# Shaping a minibinder against an OB-fold protein

Target, a Zn-ribbon domain-containing OB-fold protein from Alphaproteobacteria: MSDRVVSFGEVSPESEAFWNAAKEGKFLVKKCKSCNKVHWYPRAICPFCMSPDTEWVPGAGRGKIYSYSHMARAGVTIAYVTLEEGPSMMTNIVDCDPAALKIGQLVKLVFKPSDKGYPVPMFTPS

Starting design, an 87-residue minibinder: GKLSKEELIDILRKRKGLDLLEHQLEHLDEGDELNLAFDENDEFPEEIAEVIAEIAKEYKEKYGDKYNVNIEIFKENGQWKARISPQ

Modelled complex:
């Protein structure tokens, strides 16, 4: 994949469950039991209220394009996608003509292979 | 009424437009285009465009000629867009 594909860093104890689920095609999100907010990227402690009382829940894998940029030479589209669950995540938009993309456009999750041994979450127009 | 520059910067940070702009400035190629969401109900599109231009100028000043960029800010189909390209 291009060097400009969004990177999520190294797998860590606090993100391990996400990547294990991703290997099975499952999208997990982290929800705080104390404030009921979902956040992105998964953390052991809620970044909104600092509670450690968080749980993994299935994510819908659906969202809207909040902002995007197409990098013509790399052939890569980077976007912030606002998930149905609330948070925005930086990701790639794939399997589409980038000239047709619009702010507010509905997108759905697709996992793509990577050279790191786990698939990465990307999004495609719905 | 009009929002202050500081309030406009806060709005852009909350909408993740600033993070995407900064990411793009680090990886800019010829023909790249950044599209930020200014829906038809946003009250301050010109002020937001001015803030985007100020941030790109700030980035150029911070990193010198290595990151000299041209910035075009325009409206297309009801959306404000920024096209940023290397000089």
């Amino acid at each position: 994949m291009s060097d400009r594909v969004v990177s999520f860093g190294e797998v860590s104890p606090e993100s391990e469950a996400f990547w294990n689920a991703a290997k099975e095609g499952k999208f997990l999100v982290k929800k705080c039991k104390s404030c009921n907010k979902v956040h992105w990227y998964p953390r052991a402690i809620c970044p909104f209220c600092m509670s450690p009382d968080t749980e993994w829940v299935p994510g819908a894998g659906r969202g809207k394009i909040y902002s995007y940029s197409h990098m013509a030479r790399a052939g890569v589209t980077i976007a912030y996608v606002t998930l149905e669950e609330g948070p925005s995540m930086m990701t790639n938009i794939v399997d589409c003509d980038p000239a047709a993309l619009k702010i507010g456009q509905l997108v759905k999750l697709v996992f793509k292979p990577s050279d790191k041994g786990y698939p990465v979450p990307m999004f495609t127009p719905s | 009424g009009k929002l202050s520059k500081e309030e406009l910067i806060d709005i852009l940070r909350k909408r993740k437009g600033l993070d995407l702009l900064e990411h793009q400035l680090e990886h800019l190629d010829e023909g790249d285009e950044l599209n930020l969401a200014f829906d038809e109900n946003d009250e301050f599109p010109e002020e937001i465009a001015e803030v985007i231009a100020e941030i790109a100028k700030e980035y150029k000043e911070k990193y010198g000629d290595k990151y000299n960029v041209n910035i075009e800010i325009f409206k297309e189909n009801g959306q404000w867009k920024a096209r940023i390209s290397p000089q």

The site centers on the target's strand residues Y66 to M71, beside I78, Y80 and M90. The target's R4 and its A72 to A74 loop form one flank, and its A99 to I103 stretch forms the other. The starting binder rests its second helix on the middle, with loops and strands reaching outward.

Every structure and outcome here is computed, and none is measured. Each trial makes substitutions in the best binder so far, called the template, and is compared with it.

## The second helix and the loop beyond it

Trial 1. Binder L20 nestles among target S67, Y68, I78 and Y80, while binder L34 grazes target S69. What does L20→K/L34→F do?

Prediction: The variant ranks lower, with no reliable placement on the target. Putting a charge into a largely nonpolar pocket is a plausible cost, though the bulky phenylalanine may also contribute.

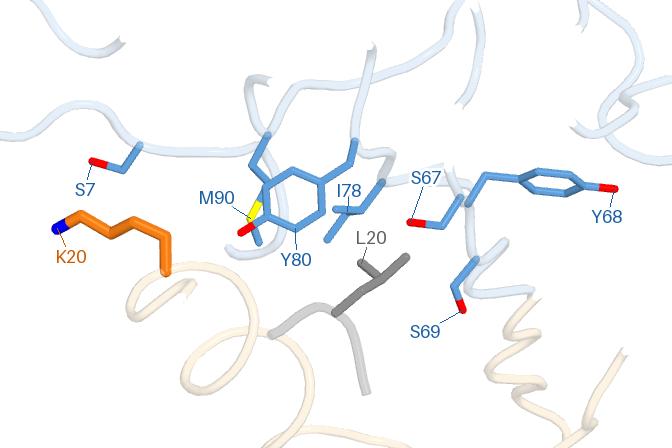
L20→K near target Y68, I78 and Y80, with the variant laid onto the template's pose; in the close-ups, old side chains are gray, new ones orange and target residues blue. In every panel, a dashed line is a polar contact in that particular model; a bond that most other predictions lack is treated as absent in the text.

Trial 2. Binder E33, in the loop, only brushes target H70. How does the charge reversal E33→K fare?

Prediction: It is predicted to bind more weakly, and its position becomes uncertain. So faint a contact does not explain the loss.

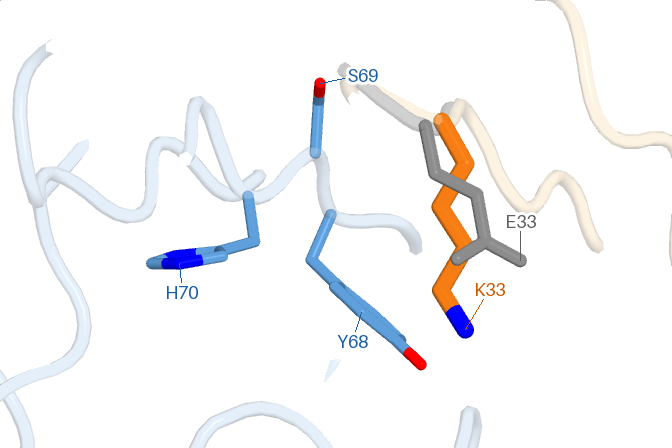
E33→K beside target Y68, S69 and H70.

Trial 3. Binder E30 lightly touches target R73, as binder L34 does target S69. What follows from E30→G/L34→K?

Prediction: The pair ranks lower and finds no clear docking arrangement. Glycine may loosen the loop, or lysine may suit the first strand poorly; the effects cannot be separated.

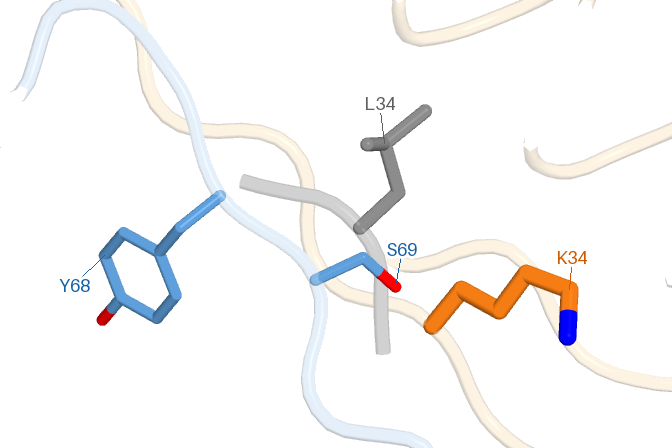
L34→K near target Y68 and S69, with the variant overlaid on the template's pose.

Trial 4. Binder D32 lies against target M71 and hydrogen-bonds to the backbone of target A72. What happens with D32→E, which is one carbon longer?

Prediction: Weaker binding is expected, and no dependable pose emerges. The charge is unchanged, which suggests that reach matters: glutamate may overshoot the backbone that aspartate meets.

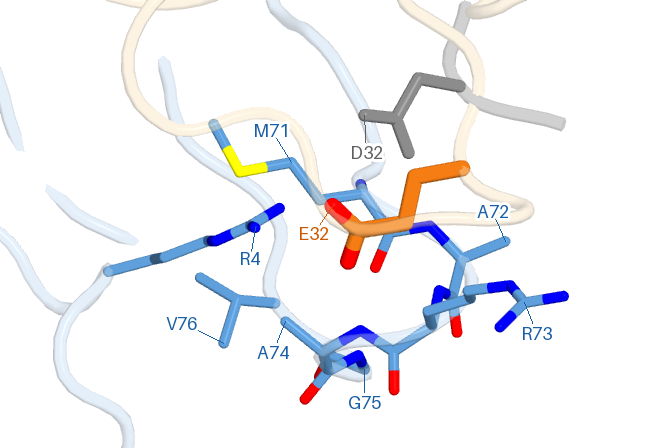
D32→E near target M71, A72 and R73, with the variant superimposed on the template's pose.

Trial 5. Binder G31 has no lasting target contact, and binder E33 skims target H70. What comes of adding aromatic rings through G31→W/E33→Y?

Prediction: This design ranks below the template and cannot be placed with confidence. The loop may need glycine's freedom to turn, or may lack room for the rings.

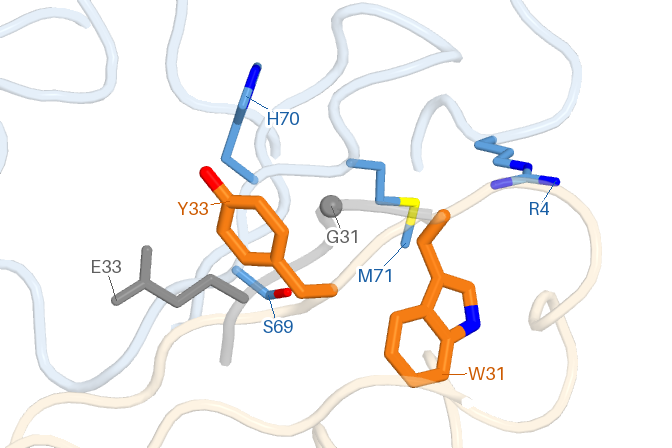
G31→W/E33→Y near target R4, H70 and M71, with the variant set on the template's pose.

Trial 6. Binder D29 forms a salt bridge with target R4, and binder E30 brushes target R73. Where does D29→N/E30→D land?

Prediction: It ranks lower, with its docking unresolved. Neutral asparagine cannot form the salt bridge, a likely cost, although the shortened neighbor could share responsibility.

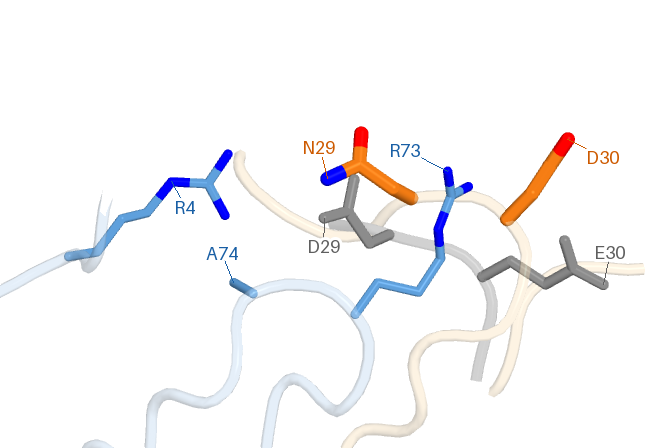
D29→N/E30→D with target R4, R73 and A74.

## The tyrosine patch and the flanks

Trial 7. Binder K16 leans on target Y66 and Y80, near the pocket that binder L20 fills between target Y68 and I78. What is the effect of K16→R/L20→K?

Prediction: The variant is predicted to bind more weakly and has no trustworthy pose. Both trials with lysine at 20 lose ground, which points toward a buried charge, but neither tests it alone.

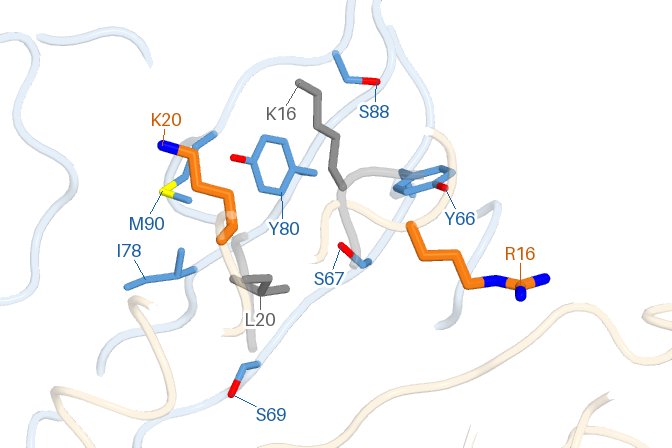
K16→R/L20→K near target Y66, I78 and Y80, with the variant laid onto the template's pose.

Trial 8. On the binder's first strand, L36 makes no regular target contact and A37 touches target I103. How does enlarging both, L36→Y/A37→V, turn out?

Prediction: The ranking falls, and the complex is poorly defined. Extra bulk might hold the strand away from the target or disturb the binder's own fold.

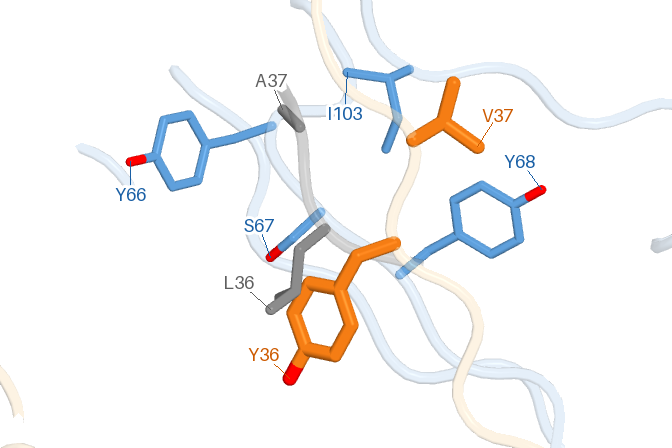
L36→Y/A37→V near target Y66, Y68 and I103, with the variant overlaid on the template's pose.

Trial 9. Binder R15 rests on target Y66 and hydrogen-bonds to it through its own backbone, while binder D32 engages target M71 and A72. What about R15→K/D32→H?

Prediction: Binding is modelled as weaker, with no settled orientation. Histidine lacks aspartate's compact carboxylate, and lysine lacks arginine's flat tip, so either could be at fault.

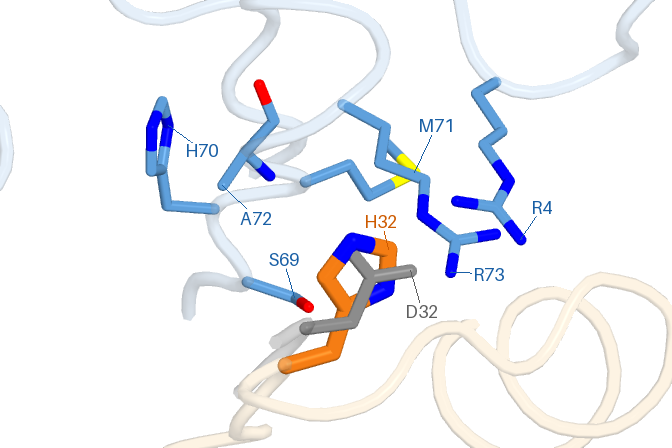
D32→H beside target H70, M71, A72 and R73.

Trial 10. Binder E30 and E33 make glancing contact with target R73 and H70, respectively. What happens when E30→Q/E33→S neutralizes both?

Prediction: The result ranks lower and lacks a convincing pose. The loop's negative charge may help it approach target R4 and R73, though the contacts do not establish this.

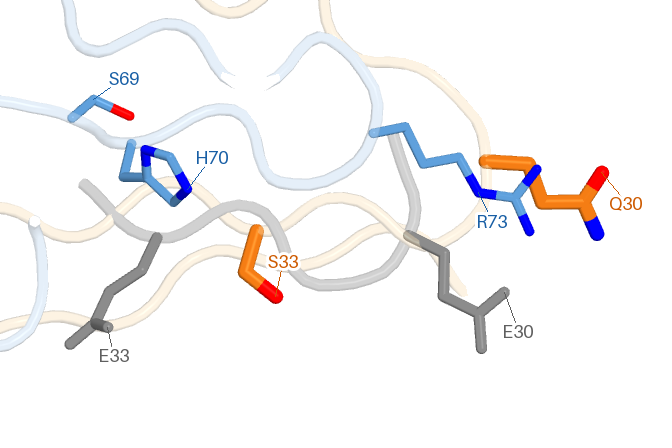
E30→Q/E33→S near target S69, H70 and R73, with the variant set on the template's pose.

Trial 11. Binder D32 sits by target M71, bonded to the backbone of target A72. How does the more rigid D32→P compare?

Prediction: Proline ranks lower, leaving the placement in doubt. Its side chain cannot hydrogen-bond, and its ring may also bend the loop unfavorably. The starting design remains the template.

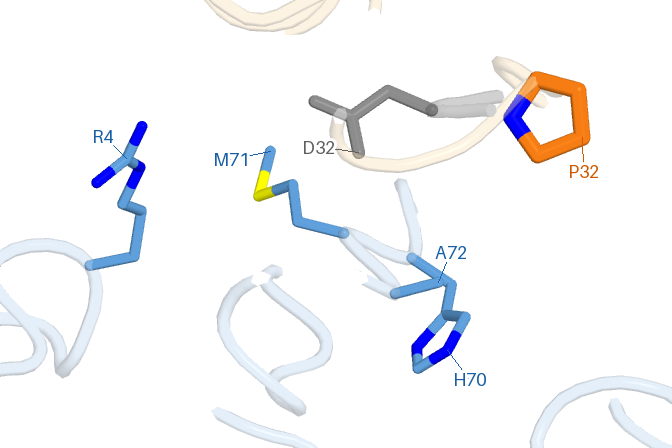
D32→P with target R4, H70, M71 and A72.

## The helices and the central strand

Trial 12. Binder G17, at the start of the second helix, has no persistent target contact, and binder L34 grazes target S69. What does G17→S/L34→I bring?

Prediction: The design ranks far higher and becomes the template. Binder S17 brushes target S67, and binder I34 lightly touches target S69, H70 and M71. Binder H23 now reaches target M90, and binder Q24 adds a hydrogen bond to the backbone of target S69.

The new side chains touch so lightly that the benefit is probably indirect. Serine may steady the helix, and β-branched isoleucine favors strand geometry, but neither can be credited alone.

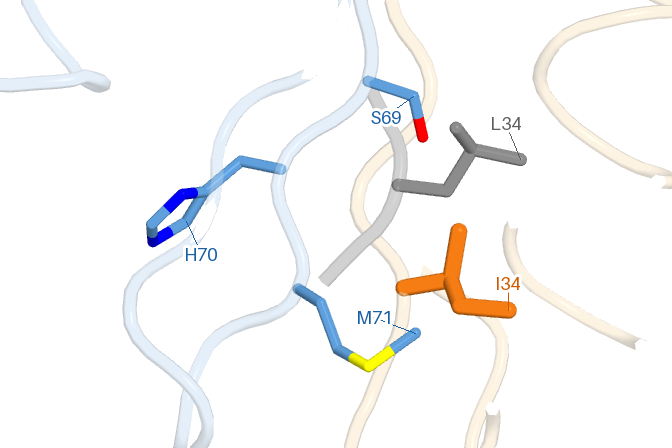
L34→I beside target S69, H70 and M71, with the old binder laid onto the new pose.

Trial 13. Binder L20 now contacts target S67 to S69, I78 to Y80 and M90, while binder E76 skims target A99. How does L20→F/E76→K do?

Prediction: It is predicted to bind far more weakly. Binder F20 keeps most of the pocket but loses target M90, and binder K76 has no steady partner. Binder A37 gains target I103, yet binder K14, R15 and K16 lose contacts with target Y66 and S67. The ring may displace that end of the binder, though the charge reversal may matter too.

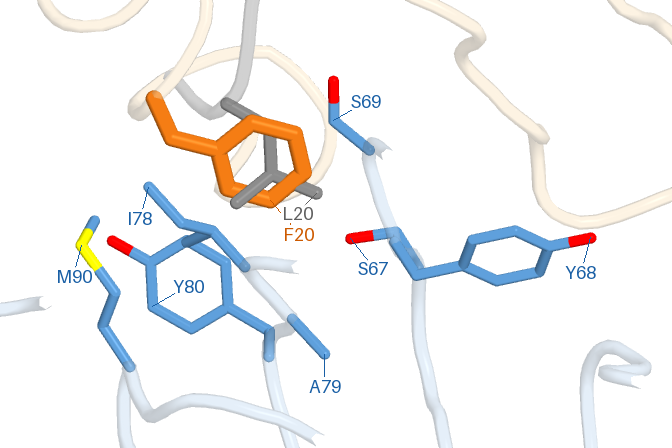
L20→F among target S67, Y68, I78, Y80 and M90.

Trial 14. Binder E6 has no steady target contact. Binder Q24 hydrogen-bonds to the side chain and backbone of target S69 and lies against target M71 and I78. What results from E6→K/Q24→N?

Prediction: Tighter binding is expected, and both substitutions join the template. Binder N24 keeps the side-chain bond to target S69 and the contacts with M71 and I78, but gives up the backbone bond. Binder K6 makes no lasting contact. The shorter amide may fit more easily, or the charge change may help; the contacts alone do not explain the gain.

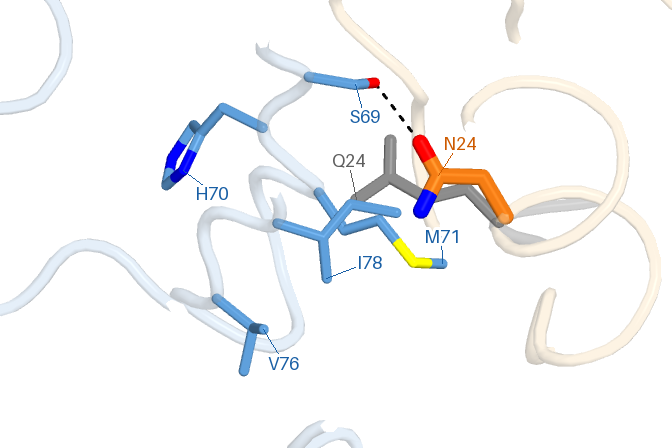
Q24→N with target S69, M71 and I78.

Trial 15. Binder L8, in the first helix, has no regular contact with the target. What does its isomer do in L8→I?

Prediction: Isoleucine ranks higher and is carried forward, although it too stays off the interface. Binder A37 gains target I103, and binder Q79 settles against target Y68 and I103, while binder N77 loses a bond to the backbone of target A100. Altered packing within the binder may reposition its strands.

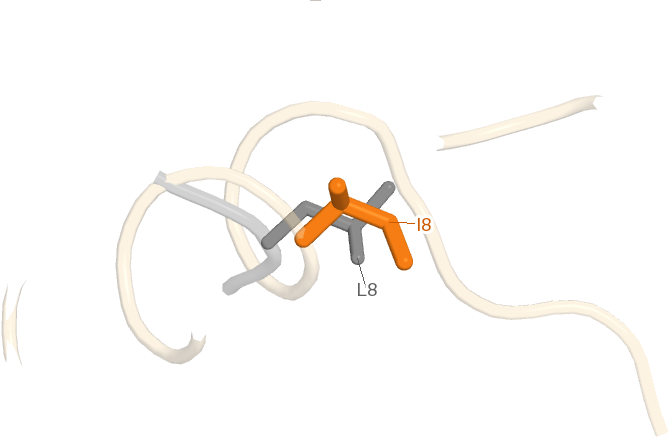
L8→I, with no target residue close enough to be drawn.

Trial 16. Binder L20 fills the pocket by target Y68, I78 and Y80, and binder D39 just reaches target I103. What follows from trimming both with L20→G/D39→A?

Prediction: The variant ranks far lower. Binder G20 only grazes target S69, I78 and M90, and binder K14, R15 and K16 lose contacts with target Y66 and S67. Binder A39 and S17 pick up target Y66, and binder H23 meets target R4, suggesting a shifted pose. These gains apparently cannot offset an emptied pocket, though glycine is not tested alone.

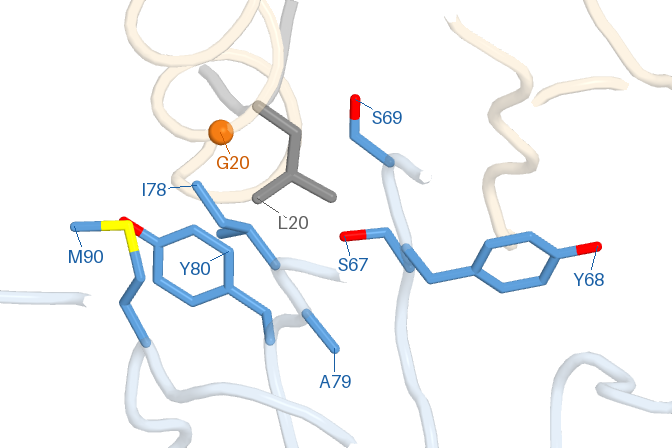
L20→G among target S69, I78, Y80 and M90.

## The contacts at Y66 and A72

Trial 17. Binder K16 lies along target Y66 and Y80. Binder D32 now touches target M71 and R73 and hydrogen-bonds to the backbone of target A72, R73 and A74. Where does K16→V/D32→Q rank?

Prediction: It ranks far lower, with no credible pose. Longer, neutral glutamine probably fits that backbone poorly, consistent with the other replacements at 32. Valine may also be too short to span the tyrosines.

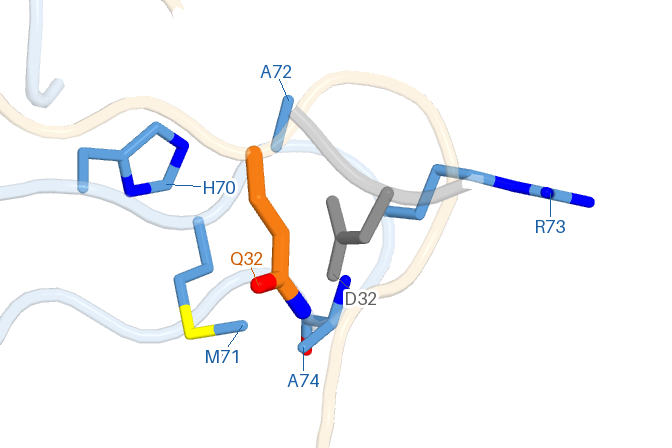
D32→Q near target M71, A72, R73 and A74, with the variant overlaid on the template's pose.

Trial 18. Binder R15 rests on target Y66, bonds to its backbone, and uses its own backbone to bond to target S67. Binder E33 touches target A72 and pairs with it backbone to backbone. What does R15→I/E33→W do?

Prediction: Much weaker binding is predicted. Binder I15 loses steady contact, and binder W33 touches target A72 without the hydrogen bond. Binder K14, E76 and N77 lose contacts with target Y66 and A99, while binder D19, L20 and L36 gain ones with target Y80, M90 and S69, respectively. Losing hydrogen bonds at both ends plausibly loosens the fit.

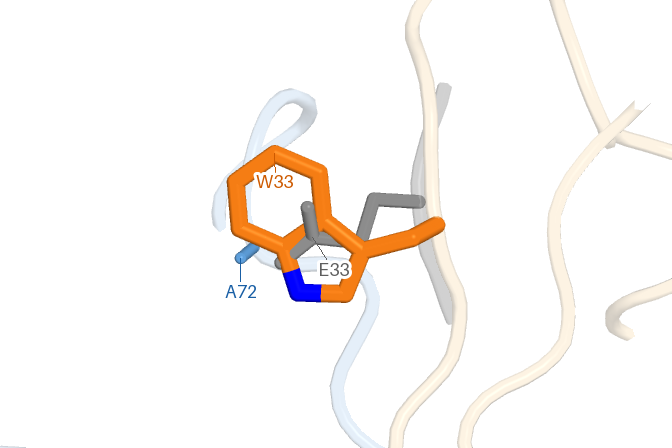
E33→W beside target A72.

## The whole interface

The best design comes from trial 15 and carries E6→K/L8→I/G17→S/Q24→N/L34→I. It ranks far above the start, and its modelled interface is confident.

Final design: GKLSKKEIIDILRKRKSLDLLEHNLEHLDEGDEINLAFDENDEFPEEIAEVIAEIAKEYKEKYGDKYNVNIEIFKENGQWKARISPQ

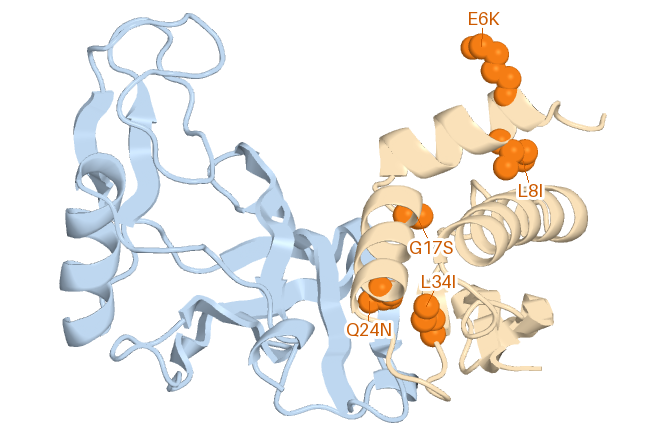
The final complex, with the target pale blue, the binder pale orange and side chains that differ from the start as orange spheres.

At the center, the predictions favor a medium-sized aliphatic side chain, leucine, at binder 20, between target Y68, I78 and Y80. Variants with a charge, a ring or glycine there all rank lower, though each carries a second substitution. Nearby, binder H23 covers target I78 and M90, and a short amide at binder 24 bonds to target S69. Long side chains at binder 15 and 16 suit target Y66 and Y80.

In the binder's loop, the predictions favor acids: D29 for target R4, E33 beside target A72, and especially D32 for the backbone of target A72 to A74. Lengthening D32, replacing it with proline or reversing the charge at 33 is each unfavorable alone.

Binder N35 and A37 pair their backbones with target H70 and Y68, while binder E76, N77 and Q79 hold the flank from target A99 to I103. The predictions favor keeping bulky additions out of the first strand and the loop before it, and making modest changes behind these contacts, such as isoleucine at binder 8 and the pairing of S17 with I34.